# Fitting a nanobody to a bacterial glyoxalase-family protein

A tyrosine on one of the target's strands offered a binder two things at once: a flat ring to lean on and a hydroxyl for hydrogen bonding. The target was a bacterial protein of the glyoxalase/bleomycin resistance protein/dioxygenase family, and the binder was a nanobody.

Target sequence: MGSPFTTSGALSWHELTSNHCEDSITFYGEVFGWEFKTIHLGHGPYHIIENQGVAIGGITPNPCPKQTSHWTGYITVEDVDSVAIKAKSLGGELLYGPEDIPRVGRFCWIKDPQGAIIAAISYLKSAVDDDNKTV

Starting nanobody: QVQLQESGGGLVQAGGSLRLSCAASRSVAIGFVVNWYRQPPGMQRELVATIGFEGVTDYADSVKGRFTISRDRARNTVYLQMNSLKPEDTGVYYCNARVATGIGGGIGNYWGQGTQVTVSS

Predicted complex (target, then binder):
Amino acid sequence: MGSPFTTSGALSWHELTSNHCEDSITFYGEVFGWEFKTIHLGHGPYHIIENQGVAIGGITPNPCPKQTSHWTGYITVEDVDSVAIKAKSLGGELLYGPEDIPRVGRFCWIKDPQGAIIAAISYLKSAVDDDNKTV
Amino acid sequence: QVQLQESGGGLVQAGGSLRLSCAASRSVAIGFVVNWYRQPPGMQRELVATIGFEGVTDYADSVKGRFTISRDRARNTVYLQMNSLKPEDTGVYYCNARVATGIGGGIGNYWGQGTQVTVSS
């Protein structure tokens, strides 16, 4: 069984968009025993979530404070463009992408016909080290 | 690259209305968070209105009840309806599109060139 980063249909990344990132870090650290590494991206901090040394997701500041804090799941897929076309044909809506991510892969965000949001992502082979996957 | 182009500015009498448009060059780029800012003459740029990707809106106190932000995803455009305009609403209005996800590496903070709004007494 391959890692979630290479297994089609797997949830491979979990991103919390939080109104209060430091409080979220404290809460989830206590509740699940997660550890966090803060890196700095473009427009602010990103808190990588690690479980037993494995990166599983991240926490990012909510750019729209009136919106409720929320989780967005990323589903590994072979071809994001094909998934995007199929999602639209089934009544879904693309909120972002498909778009390339330098050194990582390609992704899109989808709103399903019931209003729920999920993301699809395909990873570059260079971003996925099958023997040493820690992201 | 995402490019944003504002339009709809101009000269209008106090009490009048204008509708600004922000058209994005990439089809879904305005699907995330979009802001309208304005820069009054001789002052710093200030946030006027926000629409989140789930449609939640927020407004500066000075424009609440008079301005409405909206989004047309099919036309890849965000609007700012400005009613009951006052001379203090005069300034250059900018749209700003933000993609706030770490998986995308903070890939989107895009600004338009601005459109002038002048409200005369």

That tyrosine was the target's Y96, and the nanobody's CDR1 and CDR3 loops both rested against it. Numbering runs sequentially along each chain, without any antibody scheme. Every structure and effect on binding here is a computed estimate, presumably reasonable but never measured. Each mutant was built on the best design so far, called the template, and compared with it.

## 1. Position 32

The first mutation was F to M at position 32 in CDR1, where the phenylalanine lay against the target's L95, Y96 and W109. Predicted affinity rose, and the mutant became the template. Methionine kept Y96 and W109 but let go of L95. Its flexible chain may have fitted beside the aromatic residues more easily than a rigid ring.

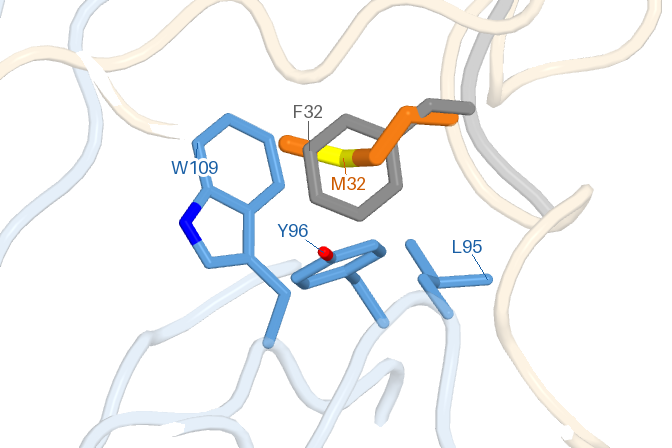
F to M at position 32, with the old side chain in gray, the new one in orange, and the target's L95, Y96 and W109 in blue. Each close-up shows one of several predicted models, with close polar atoms joined by dashes; the text goes by what most predictions agree on, which may be fewer bonds.

## 2. Positions 29 and 55

This mutant paired A to I at position 29 in CDR1 with G to R at position 55 in CDR2. The alanine had no steady partner, and the glycine only grazed the target's Q67. Predicted affinity held level, so the template stayed. Isoleucine merely brushed the target's L95, and arginine found no lasting contact. Neighboring CDR1 residues gained packing, perhaps offset by losses such as the salt bridge from the binder's R26 to the target's E99.

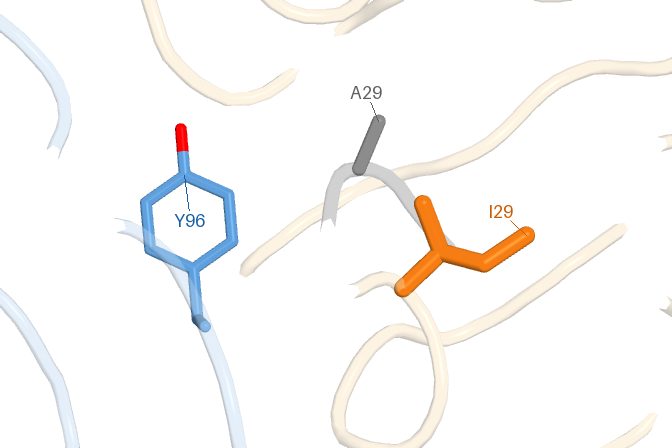
A to I at position 29, with the target's Y96.

## 3. Position 50

Next came T to E at position 50, a CDR2 residue in light contact with the target's C64. Predicted affinity fell, and the mutation was dropped. No reliable pose emerged, but a longer, charged side chain may have been hard to accommodate beside this largely nonpolar bit of loop.

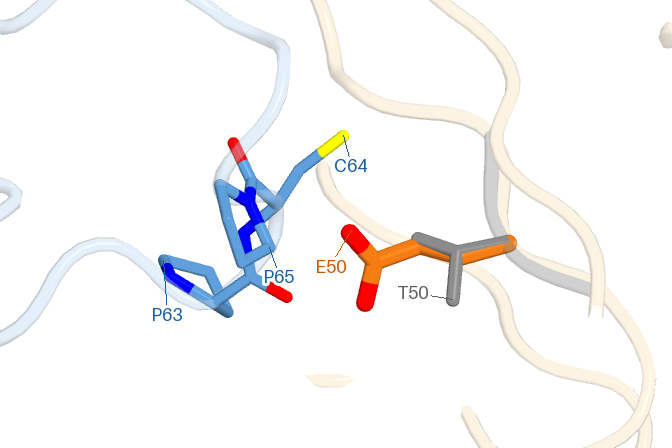
T to E at position 50, laid onto the template's pose, with the target's P63, C64 and P65.

## 4. Positions 29 and 53

A to S at position 29 was combined with F to G at position 53. The alanine lacked a steady contact, while the CDR2 phenylalanine packed against the target's Q67, H70, W109 and I117 and hydrogen-bonded to Q67 through the backbone. Predicted affinity fell sharply, leaving no trustworthy pose, and neither mutation was kept. Glycine may have left a gap or loosened the loop, though the serine could share the blame.

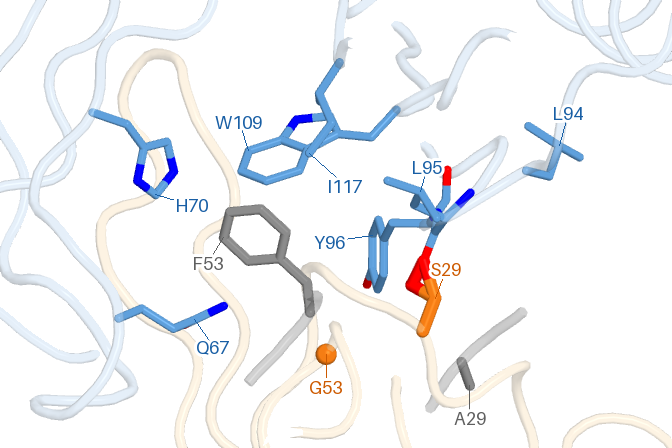
F to G at position 53 and A to S at position 29, with the target's Q67, H70, L95, Y96, W109 and I117.

## 5. Position 54

The CDR2 glutamate resting on the target's I117 was changed next, E to Q at position 54. Predicted affinity was essentially unchanged, and the template stood. Glutamine kept I117 and added a backbone hydrogen bond to the target's Q67. The negative charge seemed dispensable in this template.

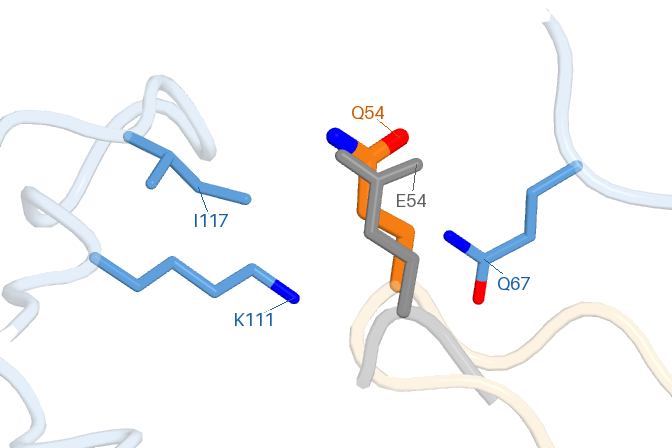
E to Q at position 54, with the target's Q67, K111 and I117.

## 6. Position 100

In CDR3, A to P at position 100 replaced an alanine that sat against the target's P63. There was no real change in predicted affinity, and the proline was not adopted. The pose shifted, giving position 100 a backbone hydrogen bond to the target's Y96, while the binder's T101 lost its bonds to the target's E15 and Y74. Gains and losses apparently balanced.

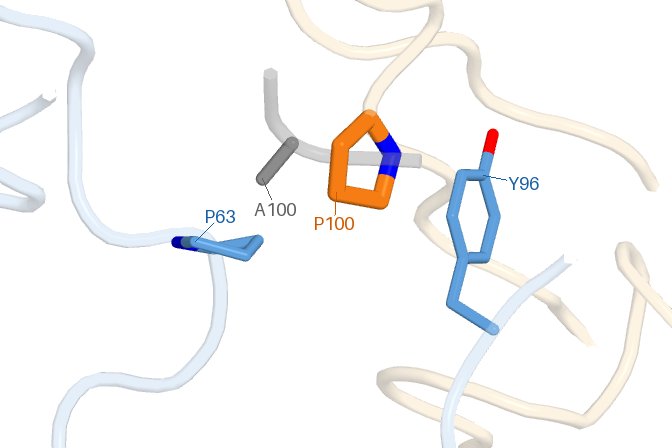
A to P at position 100, with the target's P63 and Y96.

## 7. Position 58

D to R at position 58 reversed the charge of a CDR2 aspartate that formed a salt bridge with the target's K66. The fall in predicted affinity was large, and the aspartate stayed. The mutant had no dependable pose. Most likely, an attraction to the lysine had turned into repulsion between positive side chains.

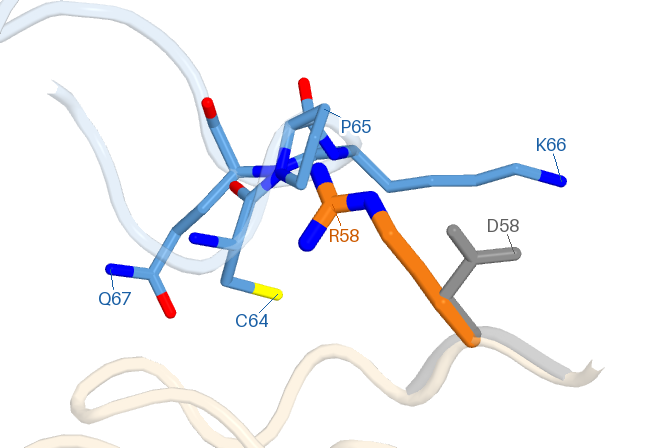
D to R at position 58, laid onto the template's pose, with the target's C64, P65, K66 and Q67.

## 8. Positions 28 and 53

Here V to T at position 28 accompanied F to T at position 53. The CDR1 valine lay on the target's Y96 and G97, and the phenylalanine on its Q67, H70, W109 and I117. Predicted affinity rose, and both threonines entered the template. T28 only skimmed Y96, while T53 settled against the target's L95 and W109.

These contacts did not explain the gain, and neither mutation was tested alone. Still, position 53 evidently did not need a ring. Threonine may have preserved some packing or loop stiffness that glycine could not.

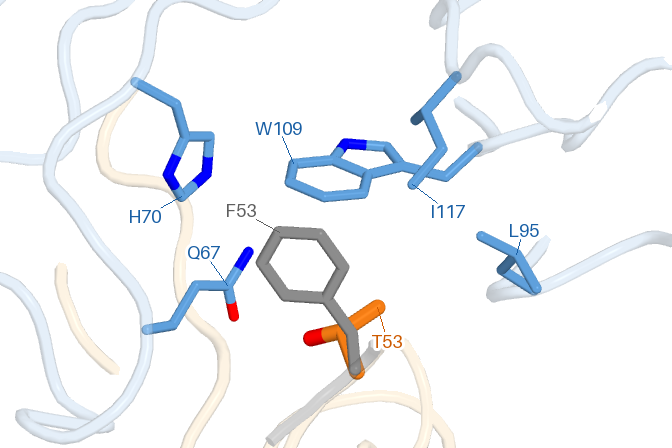
F to T at position 53, with the target's Q67, H70, L95, W109 and I117.

## 9. Position 109

The mutation N to D at position 109 altered a CDR3 asparagine that had no steady contact in this template. Up went predicted affinity, and the aspartate was carried forward. It lay against the target's H43. A carboxylate can pair well with histidine, especially a protonated one, which may account for the gain.

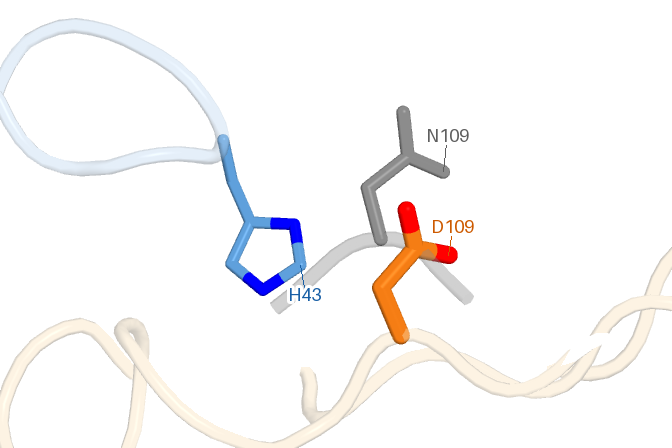
N to D at position 109, with the target's H43.

## 10. Position 101

T to G at position 101 removed a CDR3 side chain that hydrogen-bonded to the target's E15 and Y74 and packed against its F107 and W109. Predicted affinity fell, so the threonine remained. Glycine made only faint contact with the target's E15, Y46 and T60. Threonine probably suited this mixed surface by offering a hydroxyl to the polar groups and a methyl to the rings.

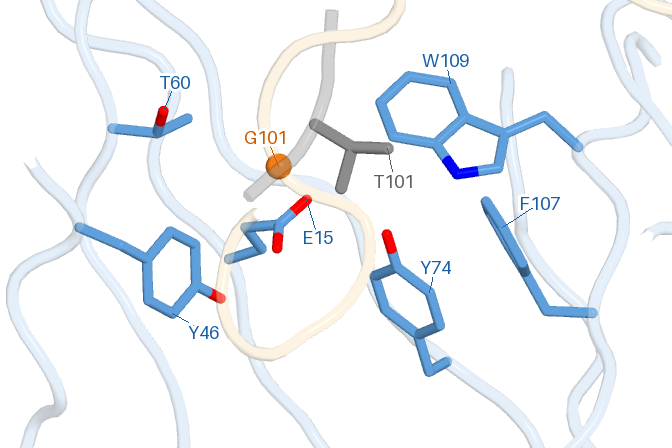
T to G at position 101, with the target's E15, Y46, T60, Y74, F107 and W109.

## 11. Positions 31, 98 and 103

This mutant combined G to D at position 31 in CDR1 with R to L at position 98 and I to L at position 103 in CDR3. The glycine grazed the target's L95, and the arginine lay against its H43. The isoleucine nestled among the target's W13, Y74 and I121, with a backbone hydrogen bond to E15.

Predicted affinity fell steeply, no credible pose was found, and all three were discarded. A charge beside L95, the missing arginine or a differently branched side chain at 103 could each have contributed.

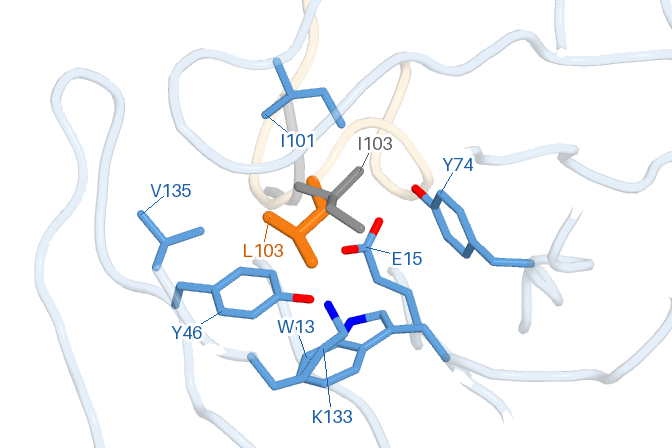
I to L at position 103, with target residues including W13, E15, Y46, Y74 and I101.

## 12. Position 99

V to F at position 99 enlarged a CDR3 residue resting on the target's Y96. The result was a fall in predicted affinity, and the valine was retained. The ring reached the target's F107 and W109 as well as Y96, but the binder's M32 lost W109. The phenylalanine may have crowded a space that the methionine already served.

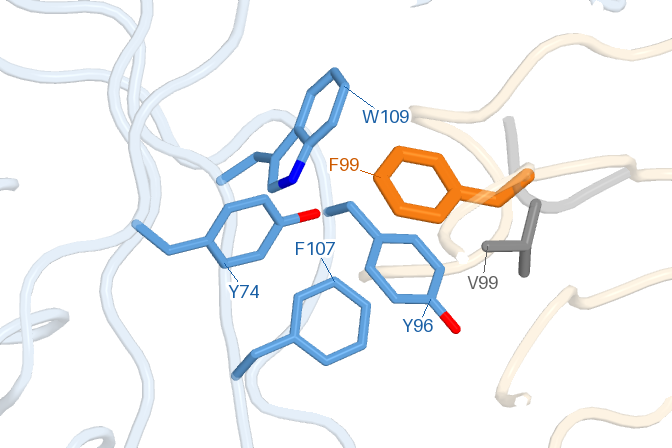
V to F at position 99, with the target's Y74, Y96, F107 and W109.

## 13. Positions 30, 104 and 106

I to L at position 30 in CDR1 came with G to L at position 104 and G to Y at position 106 in CDR3. None of the old residues had a steady target contact. Predicted affinity rose, making this mutant the template.

L30 still had no partner, but L104 met the target's I101, V104 and Y123. Y106 hydrogen-bonded to the target's Y96 and packed against it and E99, I101 and F107. Covering this largely hydrophobic surface plausibly helped, though this mutant alone could not divide the credit.

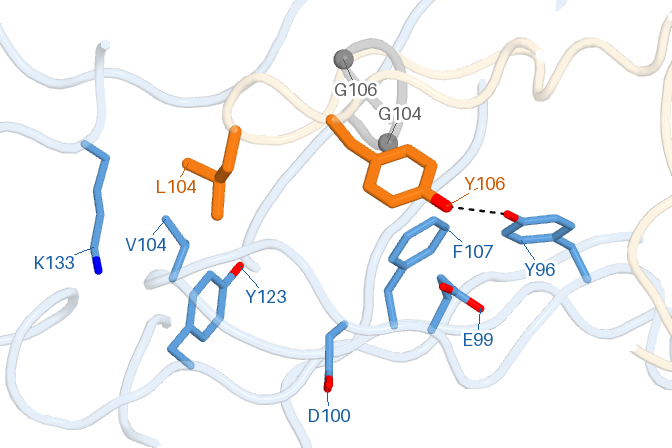
G to Y at position 106 and G to L at position 104, with the old binder laid onto the new pose and target residues including Y96, E99, V104, F107 and Y123.

## 14. Position 107

I to K at position 107 changed a CDR3 isoleucine that now touched the target's L41. With the lysine, predicted affinity rose, and it joined the template. It also lay against L41, while some contacts elsewhere disappeared, so the contacts left the gain unexplained. Lysine may have kept the packing through its carbon chain while presenting a charged tip to water.

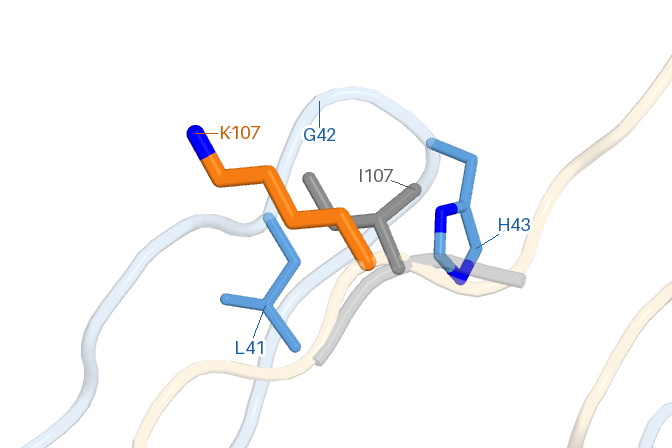
I to K at position 107, with the target's L41, G42 and H43.

## 15. Position 106

Y to G at position 106 removed the tyrosine that bonded to the target's Y96 and lay against its E99, I101 and F107. Predicted affinity fell a long way, and the template was kept. Glycine instead made a backbone hydrogen bond to the target's H43, and the binder's T101, I103 and L104 each lost some packing. Because it was changed alone, the tyrosine could be judged important in this template, probably both as a contact and as a brace for CDR3.

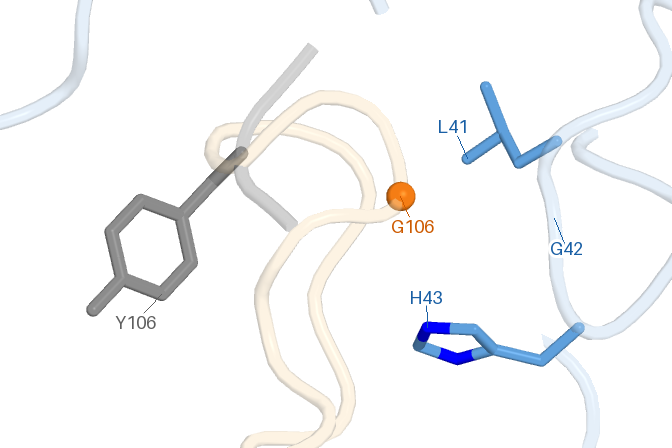
Y to G at position 106, with the old binder laid onto the new pose and the target's L41, G42 and H43.

## What the target wants

The best design was mutant 14, with a confidently modelled interface and predicted affinity far above the start. It carried the new residues T28, L30, M32, T53, L104, Y106, K107 and D109.

Final nanobody: QVQLQESGGGLVQAGGSLRLSCAASRSTALGMVVNWYRQPPGMQRELVATIGTEGVTDYADSVKGRFTISRDRARNTVYLQMNSLKPEDTGVYYCNARVATGILGYKGDYWGQGTQVTVSS

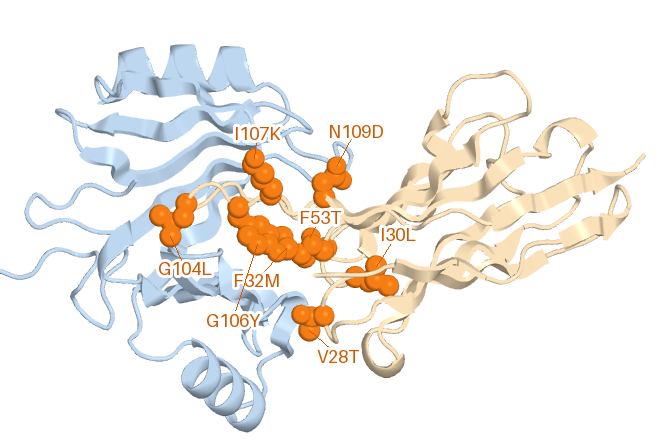
The final complex, with the target in pale blue, the binder in pale orange and the side chains that differ from the start as orange spheres.

The predictions favored a binder that surrounded the target's Y96, with a tyrosine at 106, a flexible methionine at 32 and a compact valine at 99. A threonine at 101 suited the target's E15 and Y74. The binder's I103 and L104 covered the neighboring hydrophobic surface, although neither was tested alone.

Among charged side chains, the predictions favored aspartate at 58 facing the target's K66, aspartate at 109 beside its H43, and lysine at 107 along its L41. They argued against a positive charge at 58, glutamate at 50, a bulky ring at 99, and glycine at 101 or 106.